Designing a minibinder against a bacterial BolA family transcriptional regulator

This site on a bacterial BolA family transcriptional regulator posed a mixed chemical problem. An exposed strand offered backbone hydrogen bonds, but its glycines gave no side chains to grip, and the nearby leucines lay among arginines and acidic residues that are costly to bury without a partner.

Target sequence: MENAQLLQSLEAVAGELAVEIRQEDLEGSSGGLYRLHGHACILVDRNLSVSERVDLMARSLARLPLDGVFMPPTVRQLLENRATPPPEASDAERP

Starting minibinder, 73 residues: SEELEEILEDGTPEEIQEALLKLFPEDYEVDTDDAPPPEELEALGSAEALTAYVRKIGKFMKIILQDYLEQQQ

Predicted complex (target, then binder):
């Protein structure tokens, strides 16, 4: 799957999660996710390449609960590869 | 608030960070691609690394504070 298709899919996942995406001139930062009062927004530096945007989006969305979000298998694998393991991994043992 | 608006307009990145942490101690989380690694924070230069990071994300934090103030209108 090409980066442009990955980016489009990641943007769709953000929409499913009600995550806002804003492109801003961040003056030295690449961007990231912030959450405020249960609202999530990904700020993306305007100068990032498509591959850099994919990386930023994937890292940001991997921090969010993805249960019940429909996505292509390749996109789900990308997000799972970017997820930081829980310190104890016990939070993932909810059968 | 007038104090927050002054911080938004004229505040240093450190002042903006402090304001955000006071406003949202439990509901504020930022995860940026520019965060220094934990070993760098724990090294002898951790204060310098934190200062550089806070300055690097200054515009990011300013946007968050501005967004909050707009929601209060």
């Amino acid at each position: 799957m090409e980066n442009a298709q990955l980016l489009q899919s990641l943007e769709a996942v953000a929409g499913e999660l009600a995550v806002e995406i804003r492109q801003e001139d961040l003056e030295g930062s690449s961007g990231g996710l912030y959450r405020l009062h249960g609202h999530a927004c990904i700020l993306v530096d305007r100068n990032l390449s498509v591959s850099e945007r994919v990386d930023l989006m994937a890292r940001s969305l991997a921090r969010l609960p993805l249960d019940g979000v429909f996505m292509p298998p390749t996109v789900r694998q990308l997000l799972e590869n970017r997820a930081t393991p829980p310190p104890e991994a016990s939070d993932a043992e909810r059968p | 608030s007038e104090e927050l608006e002054e911080i938004l307009e004229d505040g240093t990145p450190e002042e903006i960070q402090e304001a955000l942490l006071k406003l949202f101690p439990e509901d504020y989380e930022v995860d940026t691609d520019d965060a220094p690694p934990p070993e760098e924070l724990e090294a002898l230069g951790s204060a310098e690394a934190l200062t550089a990071y806070v300055r690097k994300i200054g515009k990011f934090m300013k946007i968050i504070l501005q967004d909050y103030l707009e929601q209060q209108q």

All structures and outcomes were computed rather than measured, and reflect how a predictive model judged each variant's interface. At the start, a binder strand paired with target Gly31, Leu33 and Arg35, while the binder's fourth helix lay across target Leu26, Tyr34 and Leu43. Each trial was compared with the best design so far, the parent sequence.

Trial 1 combined Leu21→Lys with Thr32→Tyr, and the modelled interface deteriorated sharply. Binder Thr32 had rested against target Gly31, whereas Leu21 had no stable partner on the target. The variant could not be placed reliably, so there were no new contacts to explain the loss.

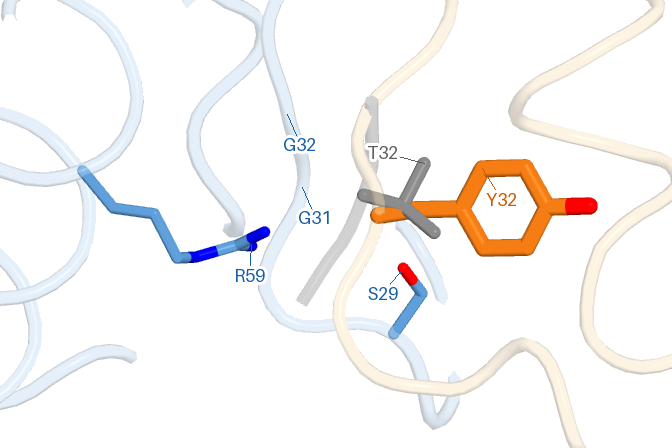
Thr32→Tyr near target Ser29, Gly31, Gly32 and Arg59, with the old side chain gray, the new one orange and target residues blue. Only one of the repeated predictions is pictured each time, with dashes for its possible hydrogen bonds; the description keeps to bonds found in a majority of the models.

Trial 2 paired Thr32→Tyr with Ile57→Leu and underperformed badly in silico. Binder Ile57 had only grazed target Ser29, and again no dependable complex emerged. The shared tyrosine was a natural suspect, but neither trial tested it alone.

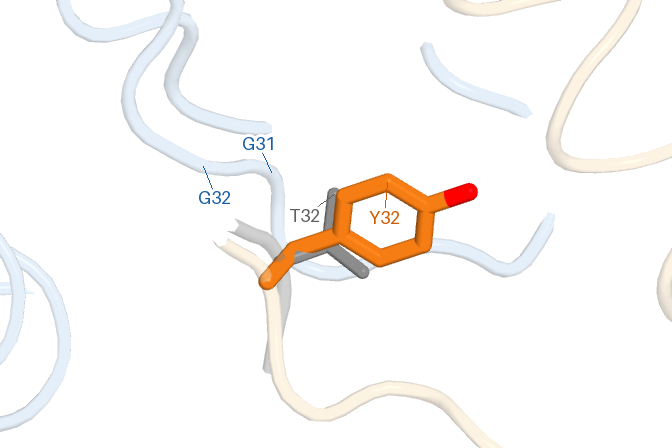
Thr32→Tyr beside target Gly31 and Gly32.

Trial 3 introduced Asp31→Leu, Asp33→Phe and Lys59→Tyr, and was predicted to bind far more tightly. The old side chains had formed salt bridges with target Arg63, Arg59 and Glu27, respectively. Leu31 kept the backbone pairing with target Leu33 and packed against both it and Tyr34. Phe33 gave up pairing with target Gly31 to lie against Ser29, and Tyr59 covered target Leu26 and Glu27.

Nearby, binder Thr32 now paired with target Leu33, and binder Asp34 with target Gly31. Binder Leu20 reached target Leu36, and binder Asp27 added hydrogen bonds to the backbone of target His37 and Gly38. Nonpolar packing and a resettled strand may have been worth more than the salt bridges, though no single substitution could be credited. All three entered the parent sequence.

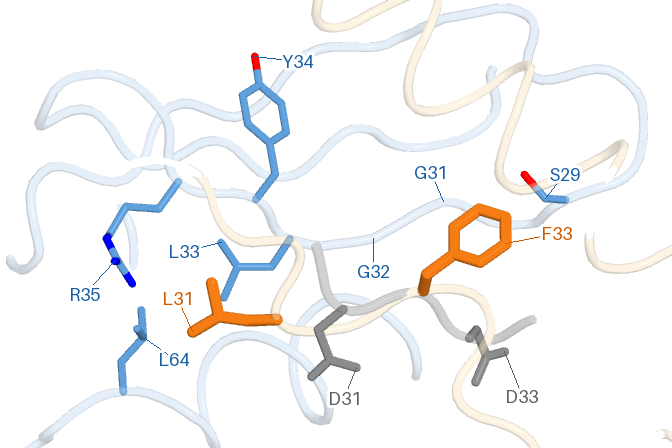
Asp31→Leu and Asp33→Phe along target Ser29, Gly31, Gly32, Leu33 and Tyr34.

In trial 4, Asp34→Pro and Ile63→Val were predicted to diminish binding greatly. Proline, which has no amide hydrogen to donate, still touched target Ser29 and Gly31 but lost the aspartate's hydrogen bonds to Ser30 and Gly31, plausibly loosening the strand's end. Val63 kept target Glu24 and Leu43 and added Leu26. The recent gains at binder Leu20 and Asp27 disappeared.

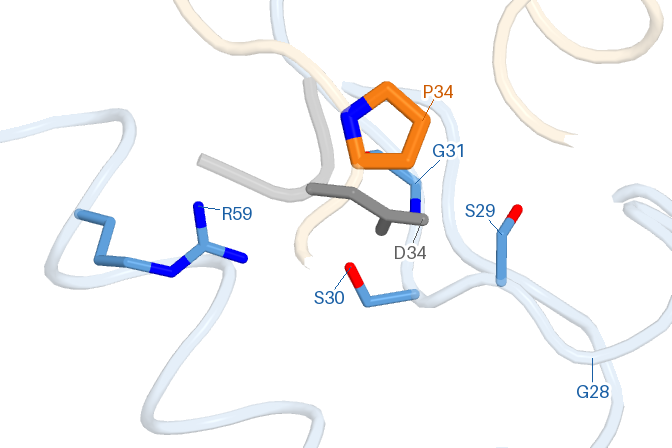
Asp34→Pro beside target Ser29, Ser30, Gly31 and Arg59.

Trial 5, with Tyr59→Lys and Ile63→Thr, underperformed in silico. Lysine restored the salt bridge to target Glu27, and threonine met target Glu24, Leu26 and Leu43, but binder Asp27 lost its added hydrogen bonds. Removing a ring from target Leu26, or setting a hydroxyl among leucines, could each have outweighed the recovered charge pair.

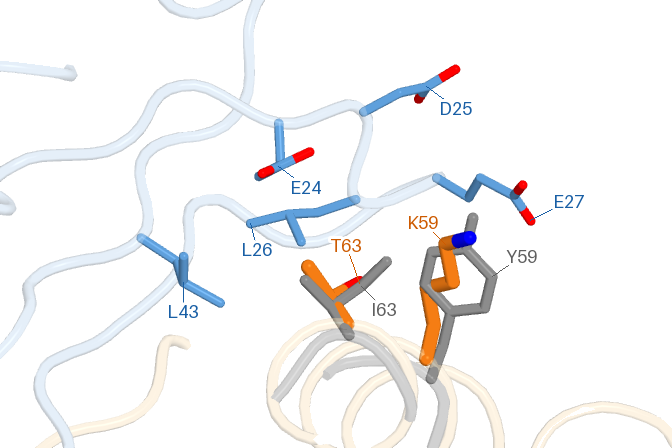
Tyr59→Lys and Ile63→Thr with target Glu24, Leu26, Glu27 and Leu43.

Trial 6 made Tyr59→Phe and Phe60→Leu, and predicted binding was much weaker, with no trustworthy placement of the binder. Tyr59 had covered target Leu26 and Glu27, and Phe60 had spanned target Gly31, Gly32, Tyr34 and Leu43. A flat ring probably fills the space over glycines better than leucine does, although the lost tyrosine hydroxyl could also have mattered.

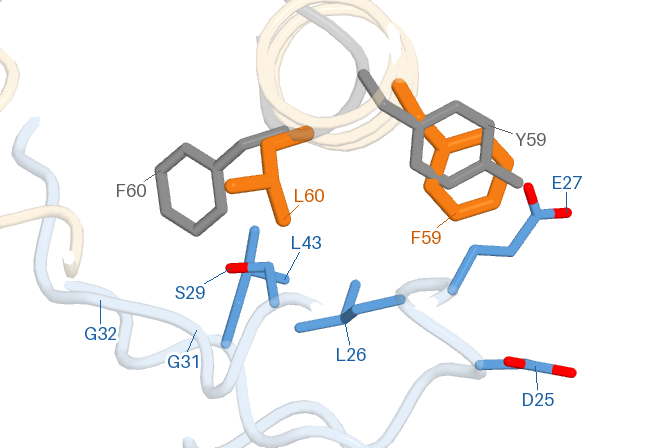
Phe60→Leu and Tyr59→Phe among target Leu26, Glu27, Gly31, Gly32 and Leu43.

With Asp34→Glu and Tyr68→Glu in trial 7, the modelled interface deteriorated markedly. Glu34 preserved the hydrogen bonds to the target backbone but stopped packing against Ser30. Glu68 stayed on target Leu36 and bonded to His37, while the gains at binder Leu20 and Asp27 vanished. A carboxylate may have been a poor replacement for a ring against leucine.

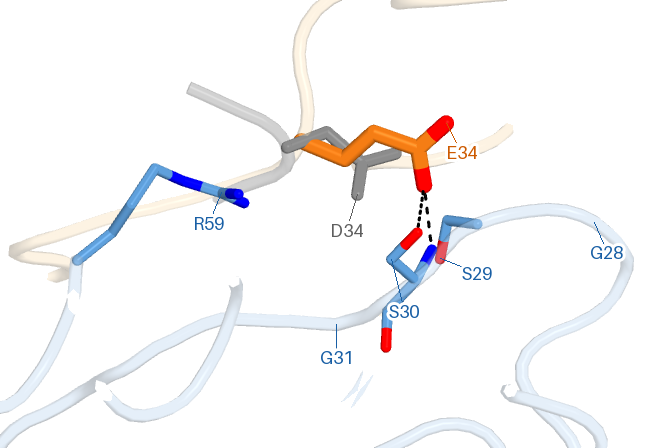
Asp34→Glu near target Ser29, Ser30, Gly31 and Arg59.

Trial 8 combined Glu18→Ala with Thr32→Tyr and outperformed the parent sequence in silico, so both were kept. Threonine had hydrogen-bonded to target Ser60 and touched Arg63. Tyrosine retained the backbone pairing with target Leu33 and spread across Leu56, Arg59, Ser60 and Arg63 on the target helix, where a ring can lie against leucine and the long arginine side chains. Binder position 18 had no lasting contact either way, making tyrosine the likelier contributor. Its different fate in trials 1 and 2 might reflect the earlier strand arrangement or the accompanying substitutions.

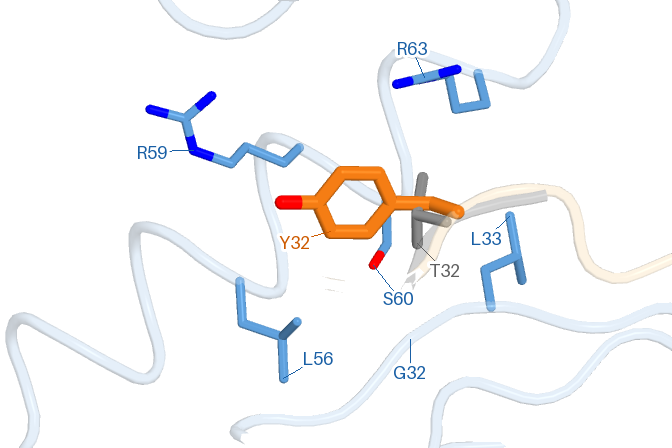
Thr32→Tyr with target Leu33, Leu56, Arg59, Ser60 and Arg63.

Trial 9 brought Ala35→Leu, Asp67→Asn and Gln71→Glu, and was predicted to bind more weakly. Asn67 replaced a salt bridge to target Arg22 with packing there and a hydrogen bond to Glu24. Glu71, at a previously unengaged position, paired with target Arg22 but approached target Glu20, a possible source of repulsion. Binder position 35 remained out of steady contact.

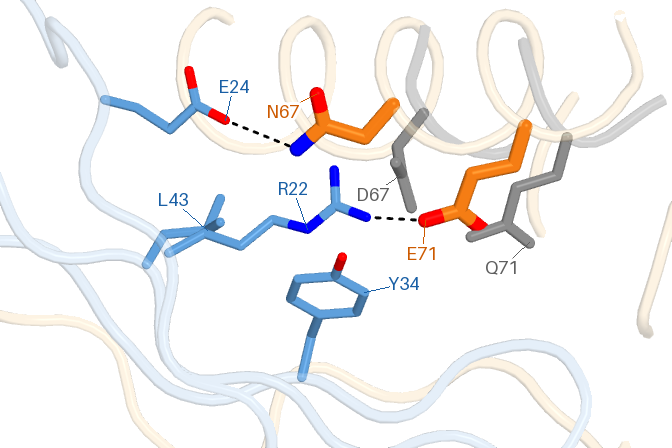
Asp67→Asn and Gln71→Glu near target Arg22, Glu24, Tyr34 and Leu43.

Leu50→Arg and Tyr53→His, in trial 10, underperformed severely in silico. Neither position engaged the target before or after, so direct contacts did not explain this. Binder Asp27 lost a salt bridge to target Arg35 and its added bonds to target His37 and Gly38, perhaps through altered packing within the binder.

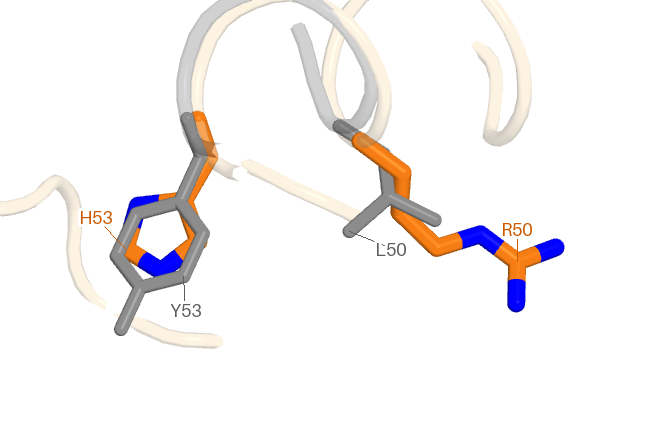
Leu50→Arg and Tyr53→His, with no target residue near enough to draw.

Trial 11 tried Val30→Leu with Asp67→Asn, and the modelled interface deteriorated steeply. Leucine, like valine, only brushed target Leu33 and Tyr34. Asn67 traded the salt bridge for hydrogen bonds to target Arg22 and Glu24, and binder Asp27 suffered the same losses as in trial 10. Extra bulk on the strand may have disturbed its seating.

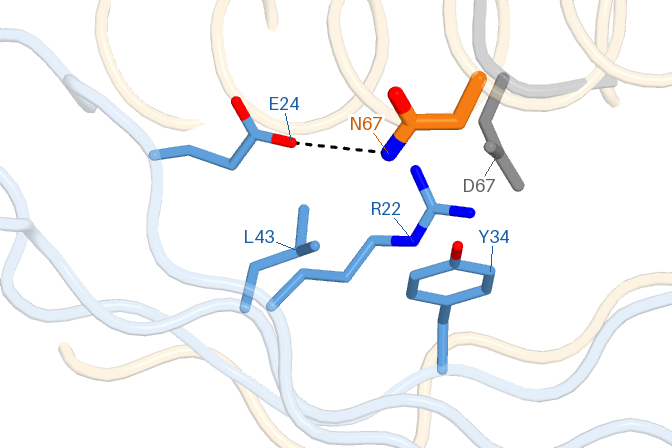
Asp67→Asn beside target Arg22, Glu24, Tyr34 and Leu43.

In trial 12, Gln17→Ile, Ile57→Leu and Gln71→Glu were predicted to weaken binding greatly. The first two positions stayed clear of the target, while Glu71 gained a hydrogen bond to target His37. Binder Phe24, however, left target Leu36 and His37, and binder Asp27 lost its salt bridge, suggesting that the new contacts did not repay the old.

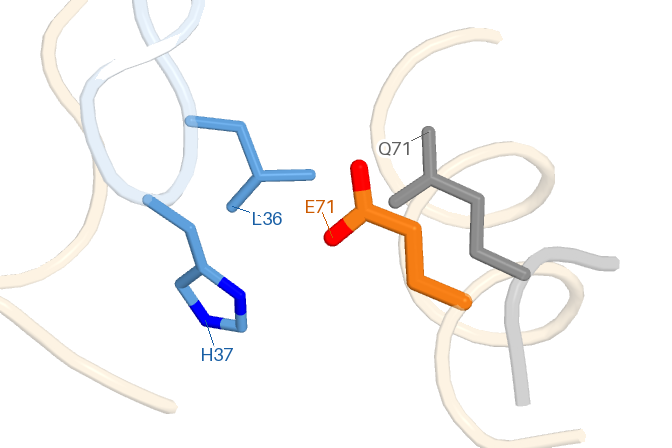
Gln71→Glu near target Leu36 and His37, with the old binder laid onto the new pose.

Trial 13 joined Tyr32→Trp to Lys56→Arg and fell far behind in silico. Tryptophan kept the tyrosine's contacts and added target Gly32. Arg56 bonded to the backbone of target Gly28 but lost the lysine's contact with Ser29. Binder Asp27 again shed its salt bridge and added hydrogen bonds, so the larger side chains may have shifted the binder.

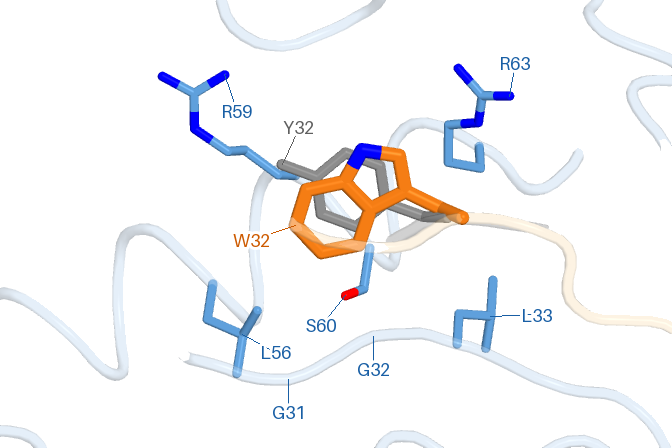
Tyr32→Trp among target Gly32, Leu56, Arg59, Ser60 and Arg63.

Trial 14 paired Tyr32→Trp with Ile63→Val, and predicted binding diminished. Tryptophan again added target Gly32 and valine added target Leu26. Binder Asp34 gained a salt bridge to target Arg59, while binder Phe60 lost target Tyr34. Both tryptophan variants thus trailed, hinting that the larger ring fitted less well.

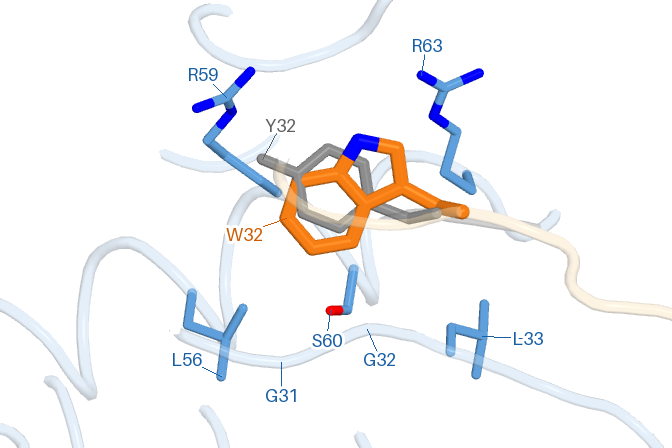
Tyr32→Trp with target Gly31, Gly32, Leu33, Leu56 and Arg59.

With Glu29→Met and Asp34→Thr, trial 15 was predicted to bind far more weakly and gave no reliable bound arrangement. Glu29 had held target Arg35 through both backbone pairing and a salt bridge, which methionine cannot form. Asp34 had bonded to target Ser30 and Gly31, so both ends of the binder strand may have been compromised.

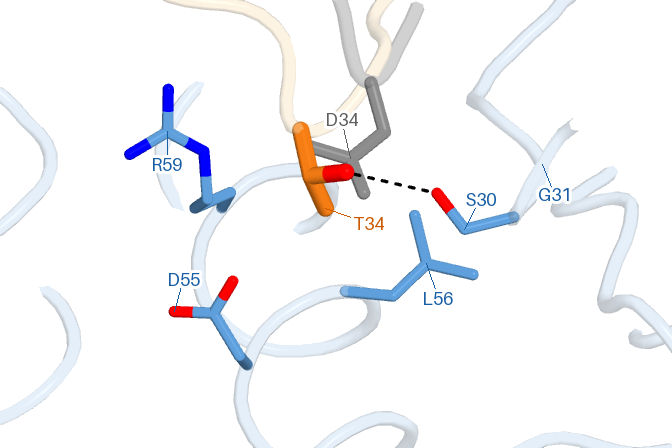
Asp34→Thr near target Ser30, Gly31, Leu56 and Arg59.

Trial 16 combined Leu21→Lys, Tyr28→Leu and Ile63→Val, and the modelled interface deteriorated greatly. Lys21 found no target partner, Leu28 kept target Leu36 and added Tyr34, and Val63 again added target Leu26. Binder Phe24 lost target Leu36 and His37, and binder Asp27 its salt bridge. The substitutions flanking that binder loop may have reshaped it.

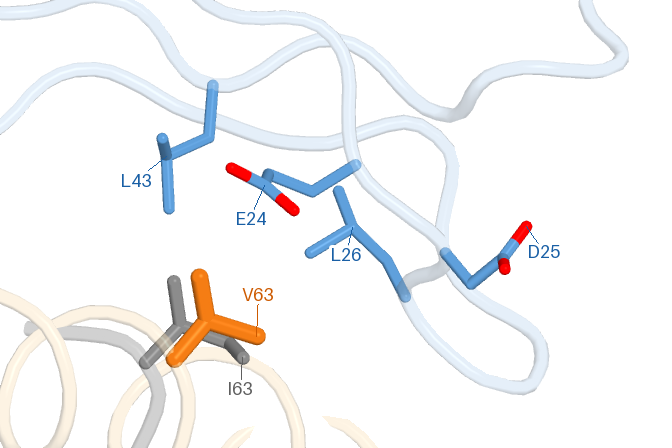
Ile63→Val beside target Glu24, Asp25, Leu26 and Leu43.

Trial 17 paired Ile63→Val with Asp67→Asn, and the modelled interface improved. Valine added target Leu26 to the isoleucine's Glu24 and Leu43. Asn67 hydrogen-bonded to and packed against target Arg22, while binder Glu70 took over the salt bridge, which may have offset binder Phe60 losing target Tyr34. Each substitution had appeared in losing variants, so the benefit may have depended on their pairing or on shedding their earlier companions. Both were kept.

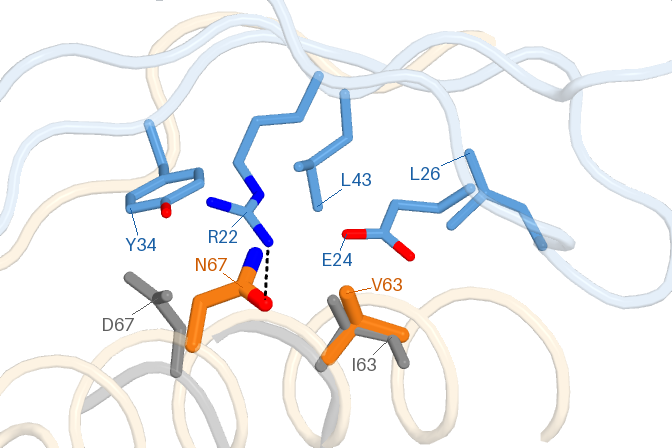
Ile63→Val and Asp67→Asn with target Arg22, Glu24, Leu26, Tyr34 and Leu43.

This was the best design overall, predicted to bind far more tightly than the start and with a confidently modelled interface. It carried Glu18→Ala, Asp31→Leu, Thr32→Tyr, Asp33→Phe, Lys59→Tyr, Ile63→Val and Asp67→Asn.

Final sequence: SEELEEILEDGTPEEIQAALLKLFPEDYEVLYFDAPPPEELEALGSAEALTAYVRKIGYFMKVILQNYLEQQQ

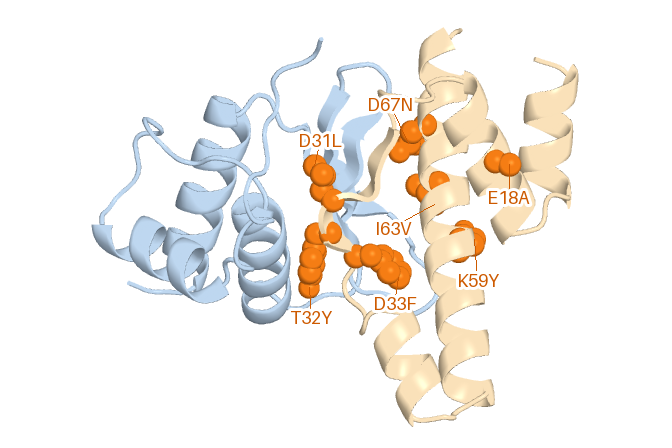
The whole final complex, with the target pale blue, the binder pale orange and side chains that differ from the start as orange spheres.

The predictions favored a binder strand paired with target Gly31, Leu33 and Arg35, with leucine, tyrosine and phenylalanine at binder positions 31 to 33, the tyrosine reaching the target helix. They favored acidic flanks, with binder Asp27 and Glu29 at target Arg35 and binder Asp34 at target Ser30 and Arg59. On the binder helix, they preferred aromatic rings at 59 and 60 over target Leu26 and the glycines, a compact nonpolar residue at 63, and Asn67 with Glu70 around target Arg22. Binder Leu20, Phe24, Tyr28 and Tyr68 supplied nonpolar cover for target Leu36.

With the caution that substitutions always came in groups, the predictions argued against tryptophan at binder position 32, replacing Asp34, leucine at 60, a hydroxyl at 63 and charge at 68. They also discouraged altering hydrophobic binder residues just outside the interface, and changes that loosened the hold of binder Phe24 and Asp27 on target Arg35 through Gly38.